# A nanobody interface with an HTH hxlR-type protein

The starting design was a 123-residue nanobody (VHH) that sat on a largely helical surface of an HTH hxlR-type domain-containing protein from Actinomycetes. All structures and binding outcomes were computed rather than measured, and may be mistaken.

Target sequence: MGLVRDVLARVGDKWTVLVITTLGDGPLRFTALHERIAGVSQRMLSQTLRSLTRDGLITRTAYAEVPPRVEYELTPLGRSLSDTVTHVVRWVQAHQIEIVHNREVFDGAGSAAP

Starting design: QVQLVESGGGLVQAGGSLRLSCTASGRTLDILIVAWFRQAPGKERDRVSAIVLIFDETWYHDSVKGRFTISRDNAKNTVYLQMNSLKPEDTAVYYCAASTSLSGISESKMDYWGQGTQVTVSS

The two are predicted to dock like this:
């Protein structure tokens, strides 16, 4: 199922995780998100926000002002994804010593393997 | 359970520098975000800087950008705040805080707090 693969890829996407984390503190405008997420381009941020909006992980609200004010806000579904990412990160950290050791054993024994 | 201990505060003249340290002990692998806050007398506590540890992604309040740098040393379970070009308005108690989730970097998202360290910048 392509949806599951797409969502799993999103869990590992740096910009998705940073947008969701940043919006955890409340609604923000595009410019505020861009200022808060170091290194993200306007095109990458726009693309990320569009994808997250499409999946219902955030909402985009345009207020009728001059100039128009647009805000992004994390949905309950988006908060649930943030919790899932947190659990994945904690799993890696909890097993870090074992994983590093297993890698060292593999790399020392199998670096010449086919 | 996580314990955070700040150090490196003190008195410095305007234009000077200080480096604050926040050393974590206990279940330090649970920590995903570390942030520095400060509170001047009679004022609200403000977020100064933060780091999302898995990406080394940093944030700075506009009033400190270019002057303060947050960094970390994983081997020592320590996060630093290098404060350069200090001004009298930087005078405050500085707090280290940590979150065990990726829920945000605001004060309400922090699970653990240090006791604070005084920074005083004289003219």

Numbering is sequential along each chain and follows no antibody scheme. In the binder's CDR2, Val52, Phe55 and Glu57 gathered around target Leu18, and Trp59 lay against target Arg36. Binder Leu32 (CDR1) and Ile54 (CDR2) shared target Val89. CDR3 hydrogen-bonded, largely through its backbone, to target Thr21, Gly24, Asp25, Ser82, Thr86 and Arg90. Each round edited the incumbent, the best design so far, and was compared with it.

## CDR2 and its neighbouring loops

Round 1 combined p.Ile54Val and p.Leu102Tyr. Binder Ile54 had touched target Val89, and the Leu102 backbone had hydrogen-bonded to target Thr21, Ser82 and Thr86. The pair appeared inconsequential for predicted binding and was not kept. Val54 made no lasting contact, while Tyr102 lay against target Val17, Val85, Thr86 and Val89 but lost the Thr21 bond. Gains and losses may have cancelled.

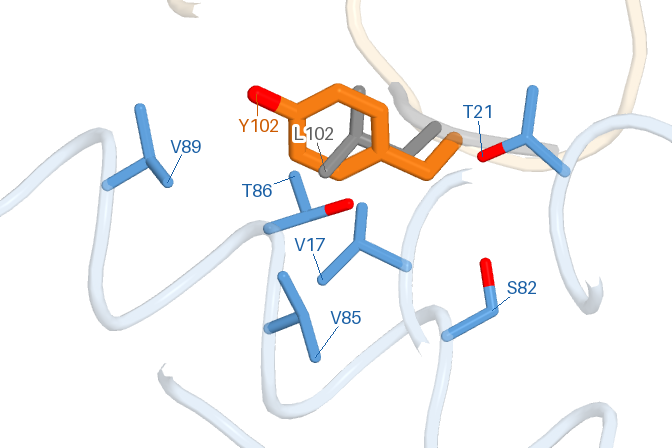
The p.Leu102Tyr site, with the old side chain gray, the new one orange and target residues, including Val17, Val85 and Val89, blue. Dashes in these pictures mark polar contacts in a single prediction; the text follows the consensus of the predictions, so the two can differ.

Round 2 made p.Ile54Thr, p.Glu57Ser, p.Thr100Arg and p.Gly104Tyr. On the target, the isoleucine had met Val89, the glutamate Leu18 and Ala38, and the threonine Arg90, while the glycine had grazed Thr21 and Asp25. Once these edits were introduced, the modelled interaction weakened greatly, and the incumbent stood. No reliable binding arrangement emerged, so contacts could not identify a cause.

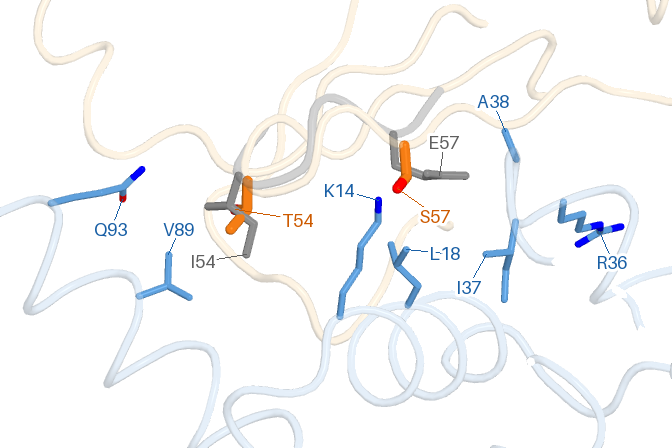
The p.Glu57Ser and p.Ile54Thr sites with target Leu18, Ala38 and Val89.

Round 3 paired p.Ile33Leu with p.Ile54Ala, where the old residues had brushed target Thr21 and rested on target Val89, respectively. These edits in the binder weakened predicted binding and were dropped. Both contacts persisted, but binder Phe55 left target Lys14 and Leu18, and binder Glu57 stopped packing against target Ala38. Looser CDR2 seating may have outweighed new CDR1 contacts.

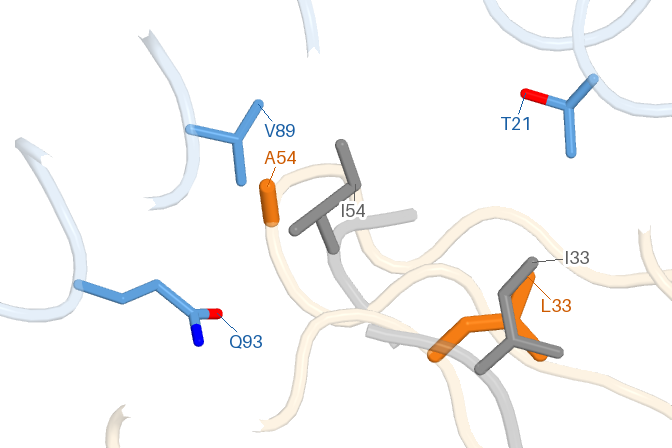
The p.Ile54Ala and p.Ile33Leu sites with target Thr21, Val89 and Gln93.

Round 4 tested p.Ile54Tyr and p.Phe55Glu. The isoleucine had touched target Val89, and the phenylalanine had covered target Lys14, Val17 and Leu18. The pair appeared highly detrimental to predicted binding and was discarded. The variant could not be placed with confidence. Putting a carboxylate on a largely nonpolar patch was a plausible cost, although neither edit was isolated.

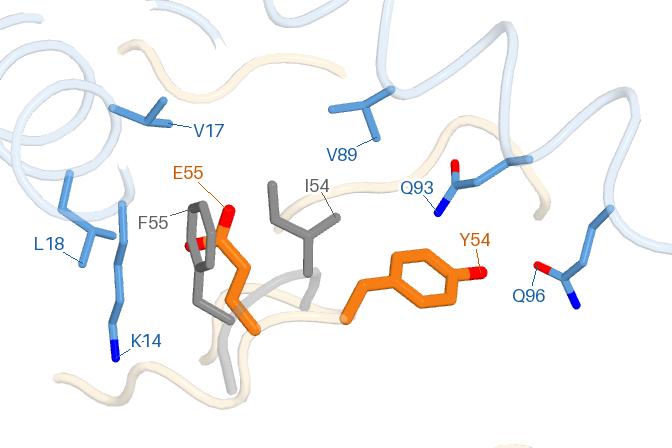
The p.Phe55Glu and p.Ile54Tyr variant laid onto the earlier design's pose, with target Lys14, Val17, Leu18 and Val89.

Round 5 introduced p.Leu32Val and p.Val52Ile, at residues that had contacted target Val89 and Leu18, respectively. With both in place, the computed interaction strengthened, and the variant became the incumbent. Val32 now met target Arg90, as did binder Asp30, and Ile52 reached target Thr21. The backbones of binder Leu29 and Ile31 hydrogen-bonded to target Gln93. Together, these modest changes in hydrophobic shape may have seated CDR1 better without unsettling CDR2.

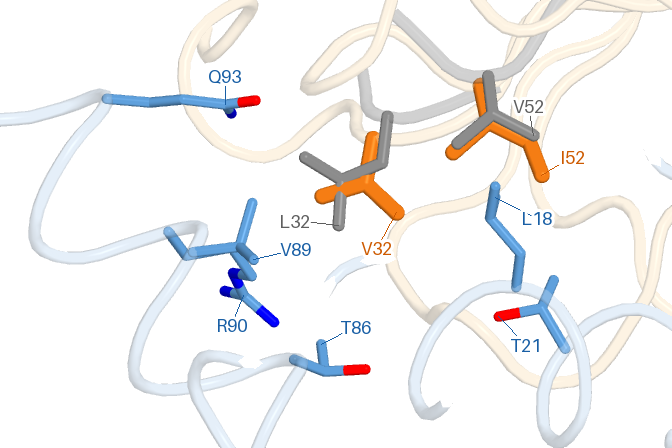
The p.Leu32Val and p.Val52Ile sites with target Leu18, Thr21, Val89 and Arg90.

Round 6 made p.Phe55Arg alone, replacing the ring that lay over target Lys14, Val17 and Leu18. This CDR2 edit sharply weakened predicted binding and was rejected. No dependable pose remained. The patch probably needed an uncharged ring, since both charges tried at this position had accompanied large losses.

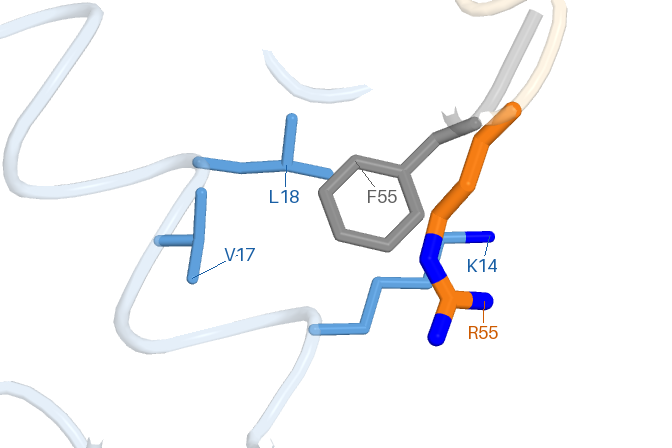
The p.Phe55Arg variant laid onto the earlier design's pose, with target Lys14, Val17 and Leu18.

## The target's Thr86 helix and Ala38 loop

Round 7 tested p.Leu102His. The leucine had rested on target Val85, with its backbone bonded to target Thr21, Ser82 and Thr86. The edit appeared strongly detrimental to modelled binding and was dropped. His102 touched target Thr21, Thr86 and Val89 and added a hydrogen bond to Thr86, but gave up Val85 and the Thr21 bond. Binder Lys109 also lost a salt bridge to target Asp25. The polar imidazole was probably a poor cover for this valine-lined site.

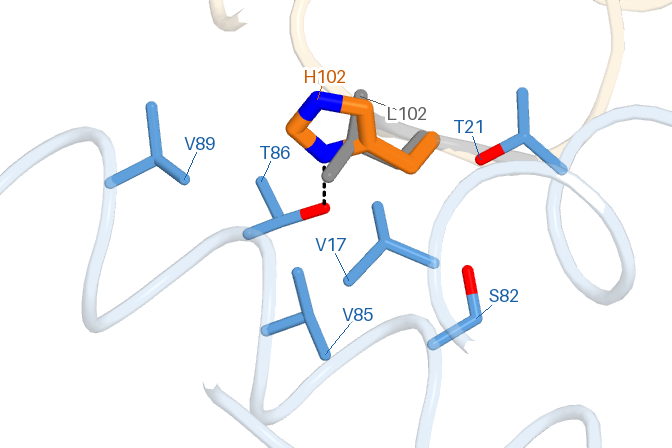
The p.Leu102His site with target Thr21, Val85, Thr86 and Val89.

Round 8 combined p.Leu29Tyr and p.Val32Asp. The leucine's backbone had bonded to target Gln93, and the valine had leaned on target Arg90. Once the pair was introduced, the predicted interaction weakened markedly, and the incumbent remained. Asp32 formed a salt bridge with target Arg90, but Tyr29 only skimmed the surface, and binder positions 29 and 31 lost their Gln93 bonds. The new charge pair apparently could not repay that loss.

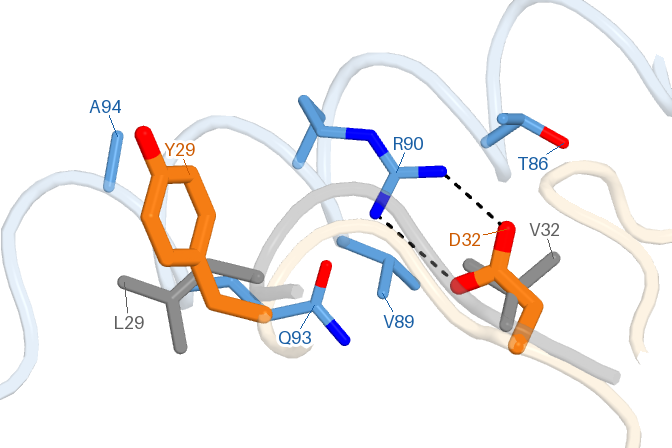
The p.Val32Asp and p.Leu29Tyr sites with target Arg90, Gln93 and Ala94.

Round 9 made p.Glu57His. The glutamate had touched target Leu18 and Ala38 and hydrogen-bonded to the Ala38 backbone. This CDR2 edit strengthened predicted binding and was carried forward. His57 lacked the hydrogen bond but fitted against target Leu18, Ile37 and Ala38. A flat, mostly neutral ring likely suited these nonpolar residues better than a carboxylate.

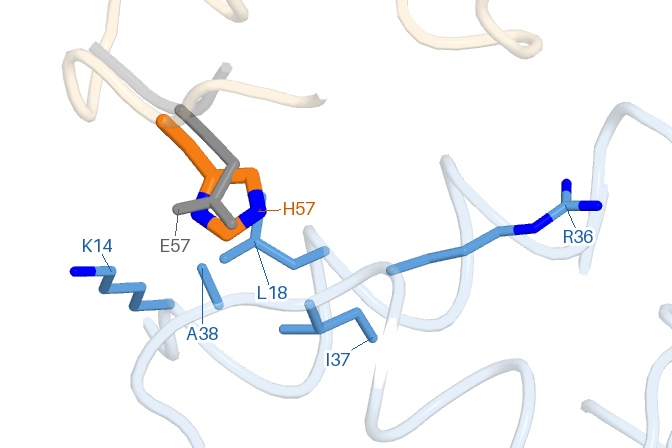
The p.Glu57His site with target Leu18, Ile37 and Ala38.

Round 10 comprised p.Ile33Val, p.Leu53Ile, p.Ser101Asn and p.Leu102Phe. Binder Ile33 and Ser101 had grazed target Thr21 and Thr86, respectively, Leu53 had lacked a stable partner, and Leu102 had touched target Val85 alongside its backbone bonds. The set appeared very detrimental to computed binding and was not kept. Phe102 packed much as tyrosine had, while the other new residues made little or no contact. Binder Asp30 lost target Arg90 and binder Ile31 lost target Gln93, so CDR1 may have suffered despite new hydrogen bonds elsewhere.

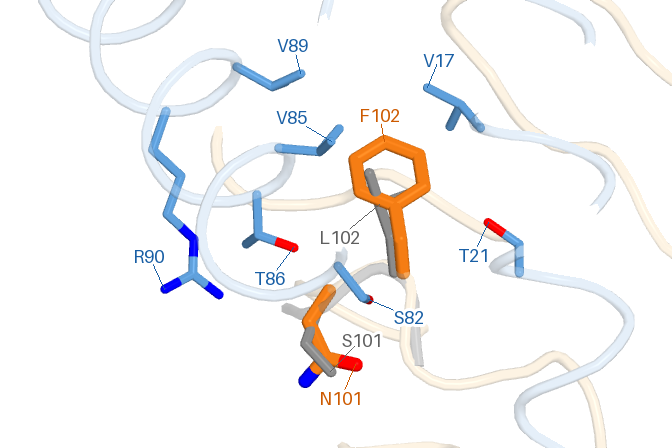
The p.Leu102Phe and p.Ser101Asn sites with target Val17, Val85, Thr86 and Arg90.

Round 11 made p.Asp30Tyr, p.Val32Trp, p.Leu102Ser and p.Ile105His. Binder Asp30 and Val32 had engaged target Arg90, the former through a salt bridge. Leu102 had sat on target Val85, and the Ile105 backbone had bonded to target Asp25. With these edits introduced, the modelled interaction weakened severely, and the incumbent held. No trustworthy pose was found. Crowding at binder position 32 and lost hydrophobic bulk at 102 were possible causes.

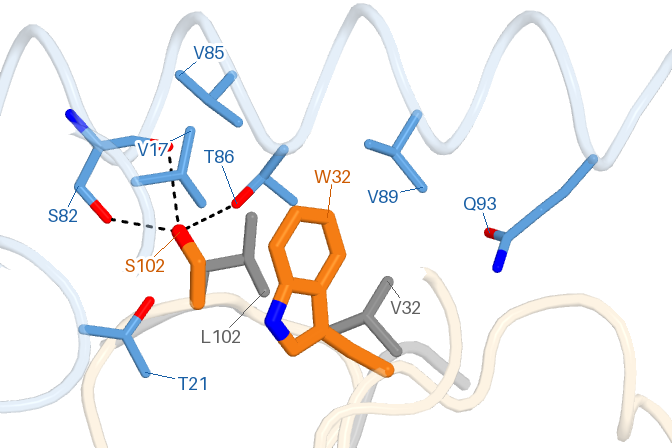
The p.Leu102Ser and p.Val32Trp sites with target Val85, Thr86, Val89 and Gln93.

Round 12 combined p.Leu29Ser, p.Leu53Phe, p.Phe55Tyr and p.Ser101Trp. Binder Leu29 had contacted target Gln93 and Ala94, and Phe55 had covered target Lys14, Val17 and Leu18. Binder Leu53 had held no consistent contact, and Ser101 had only brushed target Thr86. These edits across the binder's CDRs strengthened predicted binding, and all entered the incumbent.

Trp101 spread across target Asp83, Thr86, His87 and Arg90. Ser29 kept its predecessor's contacts and added packing against target Gln93, which Phe53 grazed, while Tyr55 retained target Lys14 and Val17. Binder Asp30 and Val32 left target Arg90, the valine moving to target Val89. The broad indole surface was a plausible contributor, but no variant isolated it.

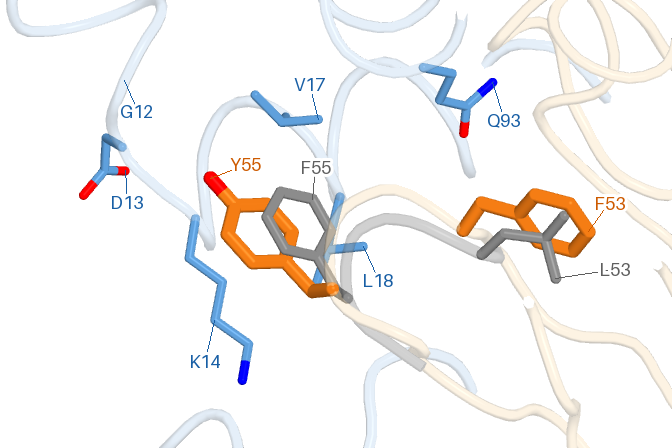
The p.Phe55Tyr and p.Leu53Phe sites with target Lys14, Val17, Leu18 and Gln93.

Round 13 tested p.Ile31His, p.Ile54Phe, p.Thr100Tyr and p.Ser103Lys. The backbones of binder Ile31 and Thr100 had bonded to target Gln93 and Arg90, respectively. Ile54 had bridged target Val17 and Val89, and Ser103 had skirted target Thr21, Gly24 and Asp25. The set appeared detrimental to predicted binding and was dropped. Both backbone bonds survived, and Lys103 stayed marginal. Phe54 traded target Val89 for Asp13, Lys14 and Val85, and may have crowded binder Tyr55, which lost target Val17.

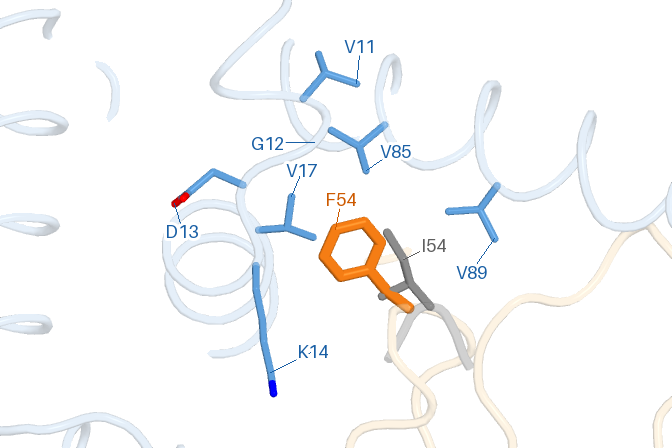
The p.Ile54Phe site with target Asp13, Lys14, Val17, Val85 and Val89.

## CDR3 and the surface around target Thr21

Round 14 made p.Gly104Pro. The glycine had shared a backbone-to-backbone hydrogen bond with target Thr21. Once proline was introduced, the computed interaction weakened greatly, and the edit was rejected. Pro104 pressed against target Gly24 and Asp25, but the Thr21 bond vanished, as did the bond from binder Ile105 to target Asp25. Proline lacks an amide hydrogen and restricts the backbone, which probably disrupted this stretch.

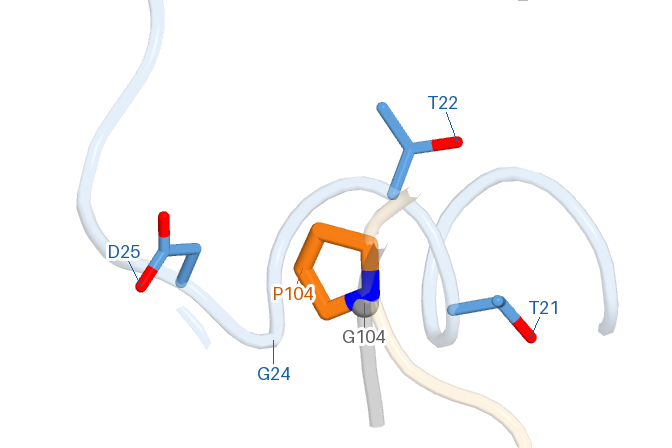
The p.Gly104Pro site with target Thr21, Gly24 and Asp25.

Round 15 tested p.Ile105His alone, at a residue whose backbone had bonded to target Asp25. This CDR3 edit weakened predicted binding and was not kept. His105 preserved that bond, packed against target Thr21 and Asp25, and hydrogen-bonded to the Thr21 backbone. Binder Leu102 lost its packing with target Thr21, but contacts were mostly gained and did not readily explain the result.

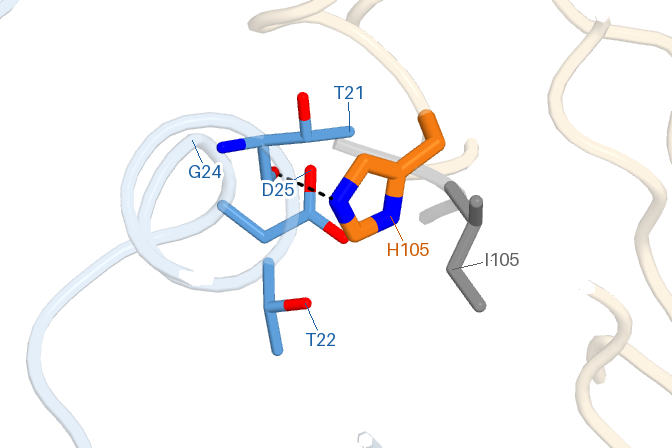
The p.Ile105His site with target Thr21, Thr22, Gly24 and Asp25.

Round 16 combined p.Val32Tyr, p.His57Ile, p.Trp101Glu and p.Leu102Thr. On the target, the valine had touched Val89; the histidine Leu18, Ile37 and Ala38; the tryptophan Asp83, Thr86, His87 and Arg90; and the leucine Thr21, Ser82, Val85 and Thr86. The set appeared severely detrimental to predicted binding and was discarded. The variant had no credible placement, possibly because several packing residues changed at once.

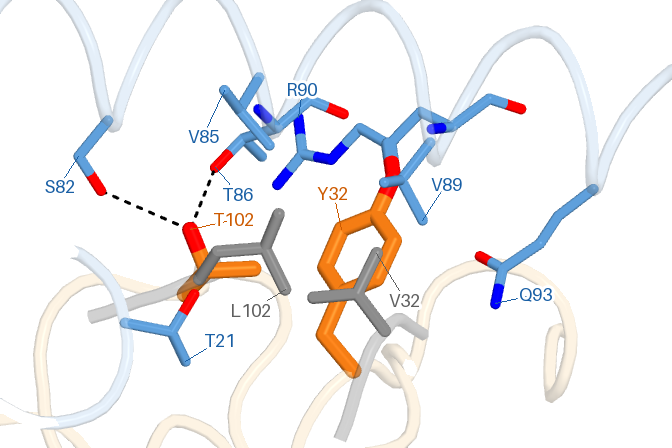
The p.Leu102Thr and p.Val32Tyr sites with target Thr21, Val85, Thr86 and Val89.

## The interface as a whole

The best design came from round 12 and was predicted to bind far better than the start, with a confidently modelled interface. It carried p.Leu29Ser, p.Leu32Val, p.Val52Ile, p.Leu53Phe, p.Phe55Tyr, p.Glu57His and p.Ser101Trp.

Final design: QVQLVESGGGLVQAGGSLRLSCTASGRTSDIVIVAWFRQAPGKERDRVSAIIFIYDHTWYHDSVKGRFTISRDNAKNTVYLQMNSLKPEDTAVYYCAASTWLSGISESKMDYWGQGTQVTVSS

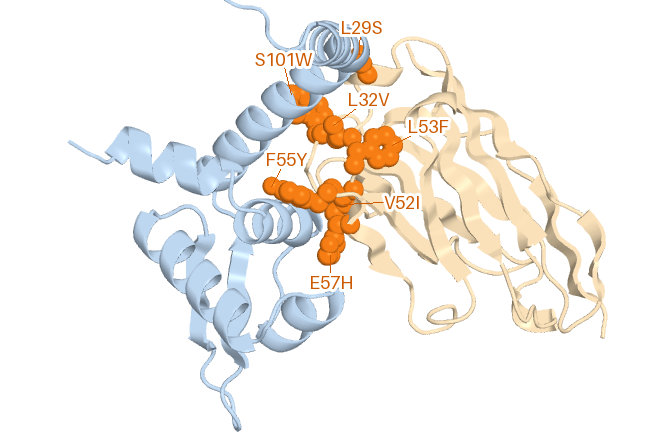
The final complex, with the target pale blue, the binder pale orange and side chains that differ from the start as orange spheres.

The predictions favored uncharged packing supported by backbone hydrogen bonds. In binder CDR2, they favored isoleucine at 54 between target Val17 and Val89, an aromatic ring at 55 over target Lys14 and Val17, and histidine at 57 against target Leu18, Ile37 and Ala38. That histidine was the only gain traced to a single edit. In CDR1, they favored compact valine at 32 and a loop shape that let positions 29 and 31 bond to target Gln93.

In CDR3, the favored design placed tryptophan at 101 along the target's Asp83 to Arg90 stretch and leucine at 102 against target Val85, although tyrosine at 102 was tolerated in one pairing. Binder Gly104, Ile105 and Ser106 supplied backbone bonds to target Thr21 and Asp25.

Single edits argued against arginine at binder position 55, histidine at 102 or 105, and proline at 104. Combined edits argued, less directly, against glutamate at 55, aspartate or large rings at 32, rings at 54 and small polar residues at 102. Added contacts did not reliably improve predicted binding, particularly when existing backbone bonds were lost.